# Minibinder mutations against an insect C2 domain

A protein surface rich in lysine and arginine poses a chemical problem for a binder: charged groups lose contact with water when they are covered, and the interface has to repay that cost. The site on this target, a C2 domain-containing protein from Neoptera, mixed such basic side chains with acidic and nonpolar ones across its strands and loops. All structures and shifts in affinity described here came from computation, not experiment.

Target sequence: MTVTTAPPPVESSPPTTLRNRILSDTSSAGEAGLGRIQLTLRYSVQRQRLIIVVHKIANLPLRDPANIPDPYVKLYLLPERSKDSKRKTETVKDNCNPVYDHTIEYIMSQGELNSKQLEVSVVTRKGLFSSGSPVIGQALVNLADYDLNKAVTSWYDLLPEVSRD

Starting binder, a helical design of 91 residues: MSALERLKKYDKIYKVMRKAYEGMSGEEKKRAWKGAYDYDDILVDLQELWKAGKENSEEYKKTEEEAEKMFEKVVKEHPKLRKAVEEYLSQ

In silico complex, binder last:
């Protein structure tokens, strides 16, 4: 008995949606109500670097007026999420609309943009809800979706952190 | 002590330091607050690794060592935070 069925080739369509950007353009706090983060992304061929400016966050949720968040932004490159790719901004005290204007760089070839995501997490822990995640919200940016030969400045909705099993 | 039990202890120590620095004022508060948050950032990394089932990994071990080093730095630099933590631990 022979089984001759080969699986079809894996679908190779790149993710091309601008859904996250479009939704953030219609809501000041984003679709999930967790705020939005403004980034500028650019790739420098001359310097062989991905360059990110973390500008600011708008409308982080304020669930307890007596406990205003002290947010900072933490970045990793996916899928590897190695410790060496960890970057963070300074912390801004008691602010739901923090401004950072913080530049972050990653050494990488231009070809690597096609296989990597930028994980952008907004983090605070004021200690009030120890059973919850310290991540207020997260954006996953597919670097292949953009022409980074020019600077791309956009607002990204912050979404709930994805659980890992 | 399990990794989860240690993580809960680290989190409680952070909350003790937070209560202590929130009672301070001026530049002393700003420096203590930054130190406590540098420690807490490492605890966030530990929690994420634990959630991913990686508490037995080399990465977790190295990150826990980093948290311990940061804790020692913070309490060395901030005697009022050290005092608060020592009082908590003596209970």
């Amino acid at each position: 008995m022979t089984v001759t069925t080969a699986p079809p080739p894996v679908e190779s369509s790149p993710p091309t949606t601008l859904r996250n950007r479009i939704l953030s353009d219609t809501s000041s706090a984003g679709e999930a109500g967790l705020g939005r983060i403004q980034l500028t992304l650019r790739y420098s061929v001359q310097r062989q670097r991905l360059i990110i400016v973390v500008h600011k966050i708008a409308n982080l949720p304020l669930r307890d007026p007596a406990n205003i968040p002290d947010p900072y932004v933490k970045l990793y490159l996916l899928p590897e999420r190695s410790k060496d790719s960890k970057r963070k901004t300074e912390t801004v005290k008691d602010n739901c609309n923090p401004v950072y204007d913080h530049t972050i760089e990653y050494i990488m070839s231009q070809g690597e943009l096609n296989s990597k995501q930028l994980e952008v997490s907004v983090v605070t822990r004021k200690g009030l809800f120890s059973s919850g995640s310290p991540v207020i919200g997260q954006a996953l940016v597919n670097l292949a979706d953009y022409d980074l030969n020019k600077a791309v400045t956009s607002w990204y909705d912050l979404l709930p952190e994805v659980s890992r099993d | 002590m399990s990794a989860l039990e240690r993580l809960k202890k680290y989190d409680k120590i952070y909350k003790v330091m937070r209560k202590a620095y929130e009672g301070m004022s001026g530049e002393e508060k700003k420096r203590a607050w930054k130190g406590a948050y540098d420690y807490d950032d490492i605890l966030v990394d530990l929690q994420e690794l634990w959630k991913a089932g990686k508490e037995n990994s080399e990465e977790y071990k190295k990150t826990e060592e980093e948290a311990e080093k940061m804790f020692e730095k913070v309490v060395k630099e901030h005697p009022k935070l050290r005092k608060a933590v020592e009082e908590y631990l003596s209970q």

Each design was made from the best sequence up to that point, called the parent sequence, and was compared with it. All mutations were in the binder.

## D38G

Predicted affinity fell with D38G. In helix 2 of the starting binder, D38 had formed a salt bridge with target K88, while the glycine design could not be placed reliably on the target. Glycine removed the charge and tends to destabilize helices, so either effect may have contributed. D38 was kept.

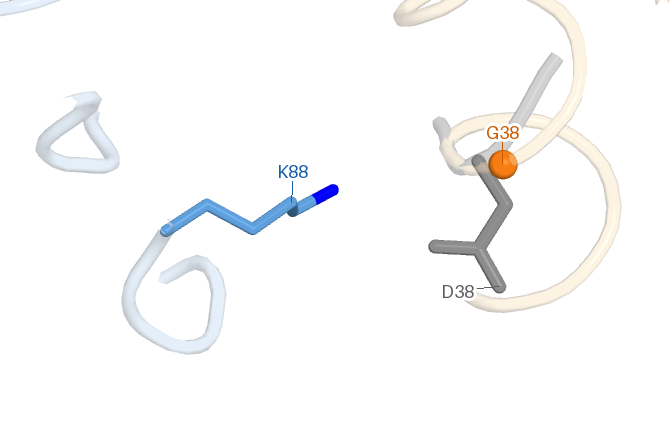
D38G beside target K88, with the old side chain in gray, the new residue in orange and the target in blue. The close-ups each come from a single predicted structure, whose polar contacts are dashed; a bond that most other predictions lack is treated as absent in the text.

## D11L/D45S

The paired mutations D11L/D45S lowered predicted affinity. Binder D11, in helix 1, had made a salt bridge with target R125. Binder D45, in helix 2, had paired with target K74 and K86 and hydrogen-bonded to Y76. No dependable binding geometry emerged once both were replaced. Removing acids from opposite a basic surface was a plausible cause, although the share of each mutation was unknown. The parent sequence stayed the same.

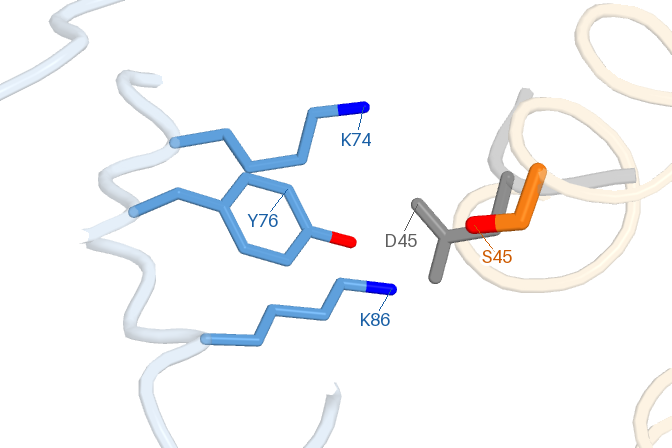
The D45S mutation with target K74, Y76 and K86.

## V44D/E48Y

With V44D/E48Y, both in helix 2, predicted affinity dropped. Binder V44 had rested against target V123 and P134, and binder E48 had sat near the similarly charged target E161. The new design's position on the target was uncertain. An aspartate facing a nonpolar patch may have cost more than any relief of repulsion at position 48, but the tyrosine could also have fitted poorly. Neither mutation was retained.

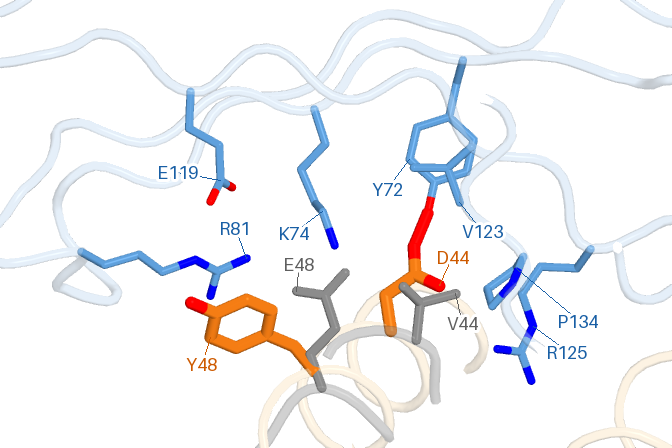
V44D/E48Y among target residues including Y72, K74, R81, V123 and P134.

## Y37E

Y37E left predicted affinity about level. The helix 2 tyrosine had touched target D70 and T91, with a hydrogen bond to D70. Glutamate instead formed a salt bridge and a backbone hydrogen bond with target K88, and hydrogen-bonded to T91. The binder shifted, and its D38 lost the salt bridge to that same lysine, so one acid may simply have taken over from another. The parent sequence kept Y37.

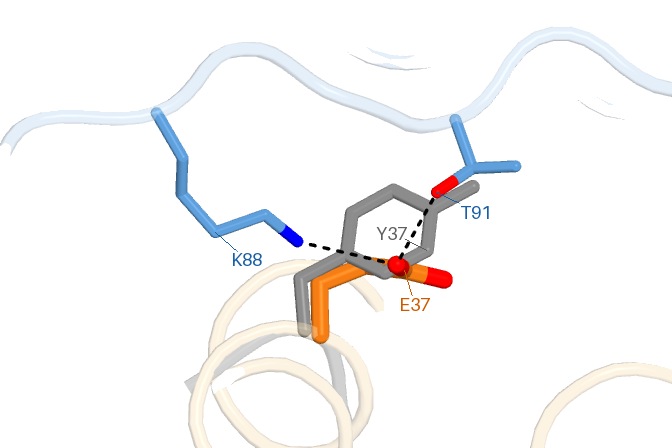
Y37E with target K88 and T91, the old binder superimposed on the new pose.

## Q47A/E48M

Predicted affinity rose sharply with Q47A/E48M in helix 2. Binder Q47 had only grazed target P134, whereas alanine settled against target L128. Methionine at position 48 lay against target P134 and V135, replacing an acid that had been close to E161. The binder also moved, bringing its W33 against target E90 and its Y37 against target K88.

A closer nonpolar fit and less repulsion could explain the gain, but neither mutation was tested alone. This design became the parent sequence.

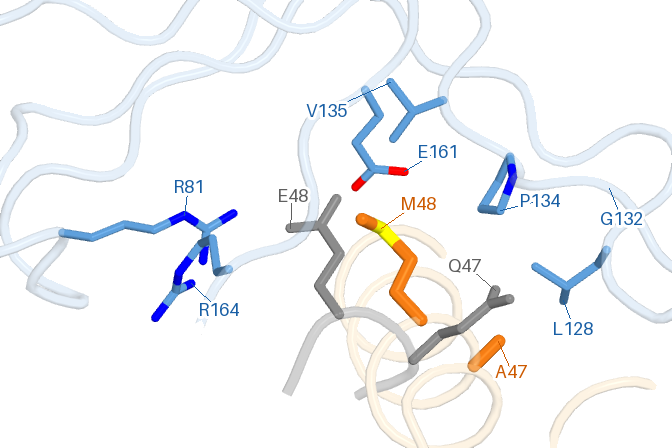
Q47A/E48M with nearby target residues, including L128, P134, V135 and E161.

## L7V/Y37R

L7V/Y37R made little difference to predicted affinity. In helix 1, valine preserved the leucine's contact with target F129. Binder Y37 had been lying against target Y72, K88, T89 and E90. Arginine kept its hydrogen bond to the T89 backbone and added a salt bridge with E90, but also put a positive charge near K88. Attraction and repulsion may have roughly cancelled. The mutations were not carried forward.

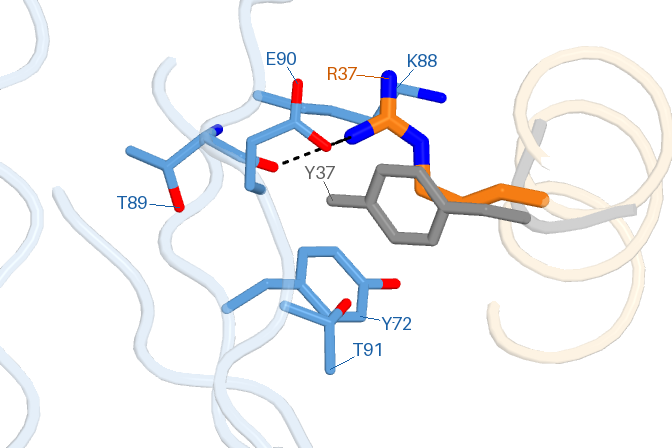
Y37R alongside target Y72, K88, T89, E90 and T91.

## D38W

D38W brought a steep fall in predicted affinity. Tryptophan leaned on target K86 and K88, but the aspartate's salt bridge to K88 was gone. Binder Y37 also lost its contact with target Y72 and its hydrogen bond to the T89 backbone. Since both a tiny and a bulky neutral residue had fared worse at position 38, the negative charge probably mattered. The aspartate remained.

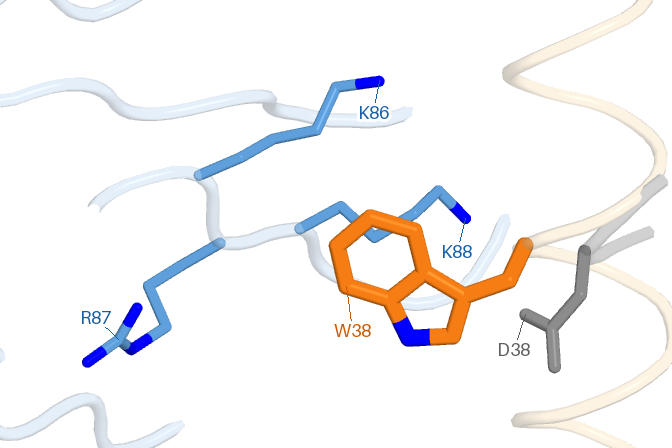
D38W next to target K86, R87 and K88.

## E66L

Predicted affinity was much lower after E66L. From helix 3, the glutamate had formed a salt bridge with target K83, whereas leucine found no lasting partner. Far from the mutation, binder L4 and K8 lost contact with target F129, although A47 gained it. The charge pair may have helped to orient the whole binder, and E66 stayed in the parent sequence.

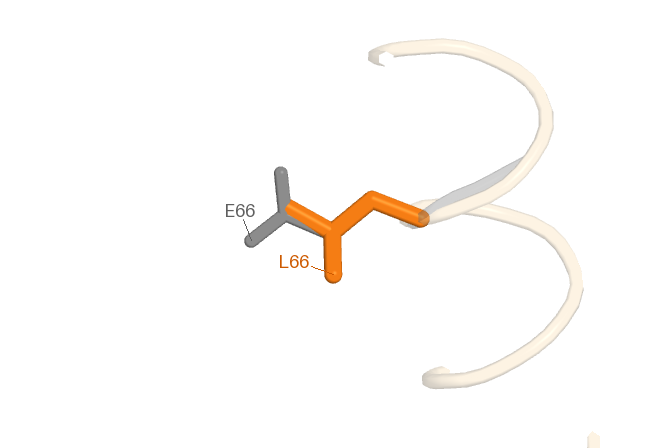
The E66L site, with the old binder overlaid on the new pose.

## K15I

K15I, in helix 1, cut predicted affinity substantially. The lysine had been close to target R125, an apparently repulsive arrangement, and isoleucine made no consistent contact with the target. Elsewhere, binder K8 left target F129 and binder K51 reached target P134. These changes did not explain so large a loss. K15 was retained.

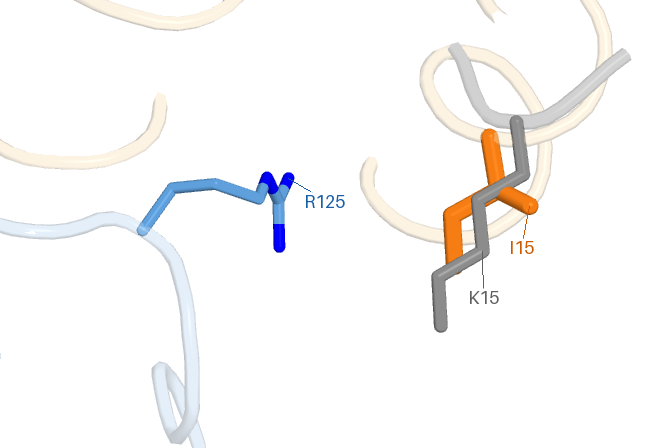
K15I shown with target R125.

## D11L/D45N

A large drop in predicted affinity followed D11L/D45N. In the parent sequence, D11 had paired with target R125 and touched F129, while binder D45 had paired with target K74 and K86. The design gave no trustworthy model of the complex. Asparagine has nearly the shape of aspartate without its charge, which suggested an electrostatic loss, but D11L again obscured the role of position 45. Both acids were kept.

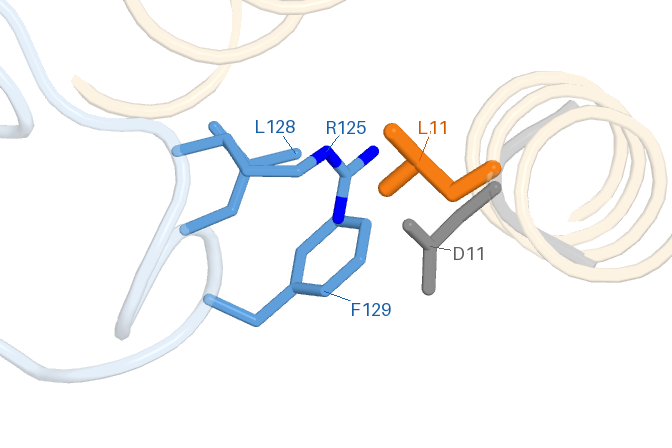
D11L with target R125, L128 and F129, the variant superimposed on the earlier design's pose.

## L4E/M48E

Predicted affinity held roughly steady with L4E/M48E. In helix 1, L4 had lain against target F129, which glutamate only brushed. At position 48, glutamate retained the contact with target P134 but not the one with V135. Binder D11 and L43 gained contacts with target L128, perhaps compensating. Methionine therefore seemed dispensable in this setting, a reason not to credit the earlier rise to E48M alone. The parent sequence kept L4 and M48.

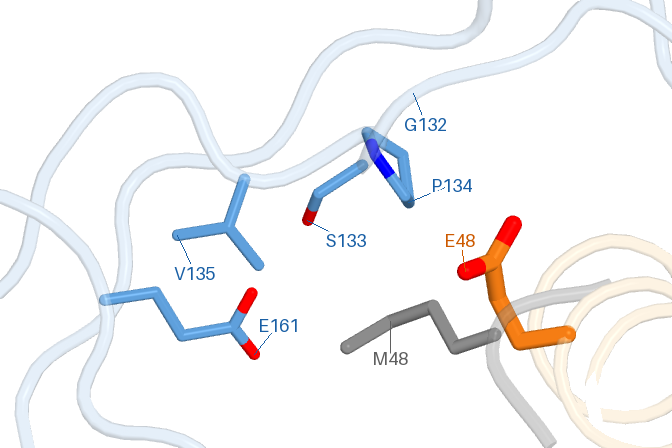
M48E near target G132, S133, P134, V135 and E161.

## D11G

With D11G, predicted affinity fell a long way. The aspartate had supplied a salt bridge to target R125 and a contact with F129, and without it the binder had no reliable placement. This single mutation supported a role for D11 in the losses seen with both D11L designs, although glycine might also have loosened helix 1. It was not adopted.

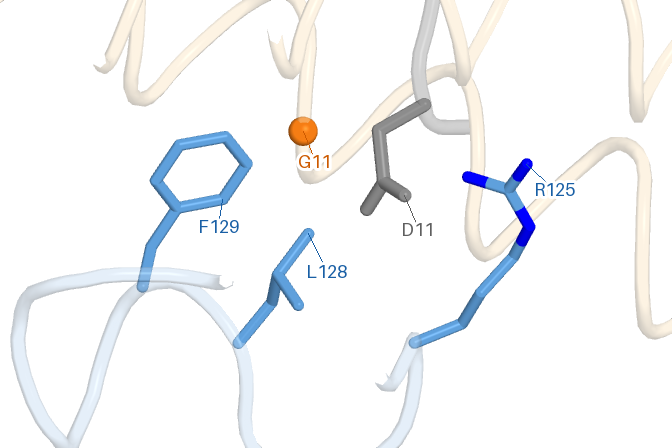
D11G beside target R125, L128 and F129.

## D40F

D40F raised predicted affinity. The helix 2 aspartate had formed a salt bridge with target R125, while phenylalanine nestled among target Y72, T124, R125, G127 and L128. The binder shifted: its D11 exchanged the R125 salt bridge for a hydrogen bond to the L128 backbone, and its Y14 hydrogen-bonded to the R125 backbone.

The ring's broad contact with this loop, together with the backbone hydrogen bonds, apparently outweighed the lost charge pairs. D40F joined Q47A/E48M in the parent sequence.

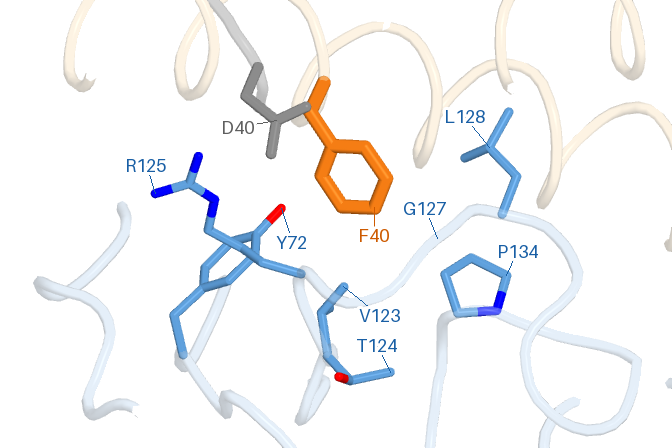
D40F among target residues including Y72, T124, R125, G127 and L128.

## L7M

Predicted affinity declined sharply with L7M. Leucine had sat against target F129, and the methionine design could not be positioned with confidence. Valine had been tolerated here, though alongside Y37R and in an earlier parent sequence. A branched side chain may have supported this contact better than flexible methionine, but the cause remained uncertain. L7 was kept.

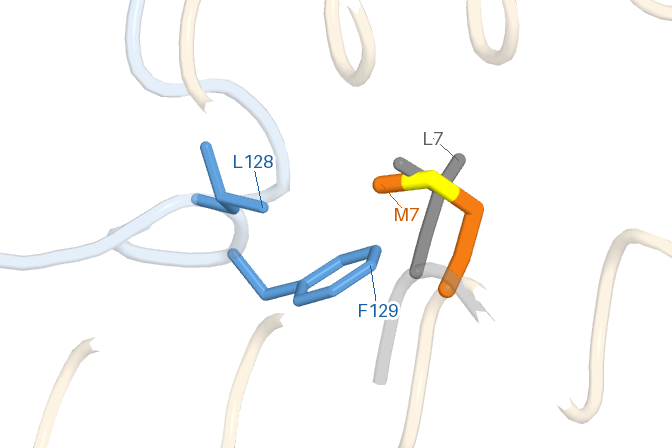
L7M with target L128 and F129, the variant overlaid on the earlier design's pose.

## W33E

W33E produced a large rise in predicted affinity. The helix 2 tryptophan had rested on target R125, whereas glutamate formed a salt bridge with target K93. Binder Y37 moved from target Y72 and K88 to T91 and gained a backbone hydrogen bond with R125, while binder Y21 lost its hydrogen bond to that arginine. An acid probably suited this basic part of the site, and removing the large ring may have let its neighbors resettle. The mutation was carried forward.

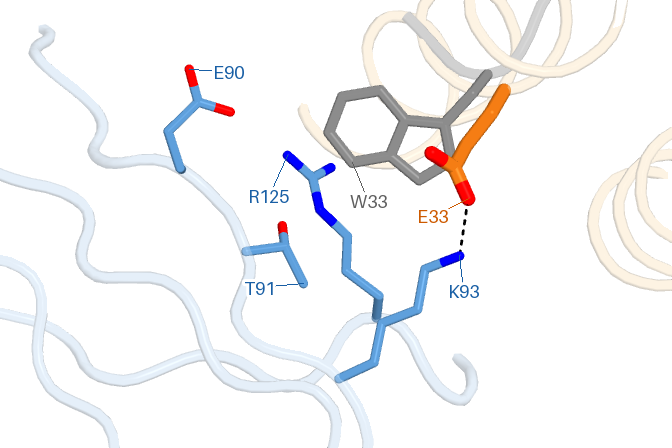
W33E with target E90, T91, K93 and R125.

## W33E/D40F/Q47A/E48M

The best design overall combined W33E/D40F/Q47A/E48M. Its predicted affinity was far above that of the starting binder, and its interface was modelled with confidence.

Final sequence: MSALERLKKYDKIYKVMRKAYEGMSGEEKKRAEKGAYDYFDILVDLAMLWKAGKENSEEYKKTEEEAEKMFEKVVKEHPKLRKAVEEYLSQ

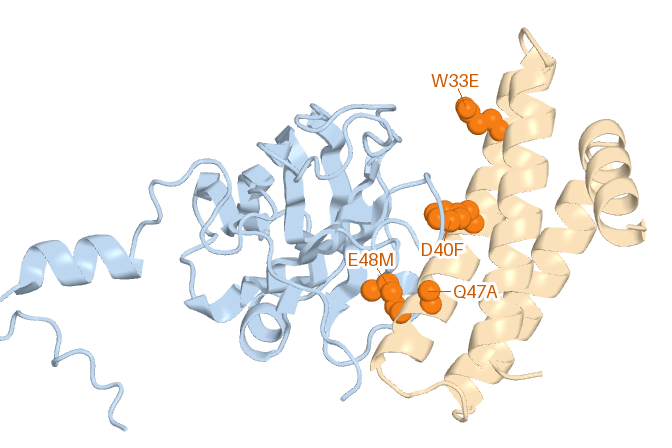
The whole final complex, with the target in pale blue, the binder in pale orange and the W33E/D40F/Q47A/E48M side chains as orange spheres.

## What the predictions favored

The predictions favored acidic side chains opposite the target's lysines. Along binder helix 2, E33 met target K93, D38 met target K88, and D41 and D45 faced the target cluster around K74 and K86. From helix 3, E66 reached target K83. Single mutations supported the acids at positions 33, 38 and 66, whereas D45 was changed only in pairs and D41 was never changed. Aspartate was also preferred at binder position 11, where it finally hydrogen-bonded to the target L128 backbone.

Against the target stretch from V123 to V135, the favored side chains were mostly nonpolar: an aromatic ring at binder position 40, a branched residue at 7 and, on the evidence of paired mutations, valine at 44 and alanine at 47 with methionine at 48. Positions 4, 37 and 48 appeared more tolerant of change.

The predictions argued against neutral replacements for binder D11, D38 or E66, against L7M and K15I, and more tentatively against an acid at position 44. They did not favor every possible salt bridge, since beside target R125 a phenylalanine at position 40 outperformed the aspartate.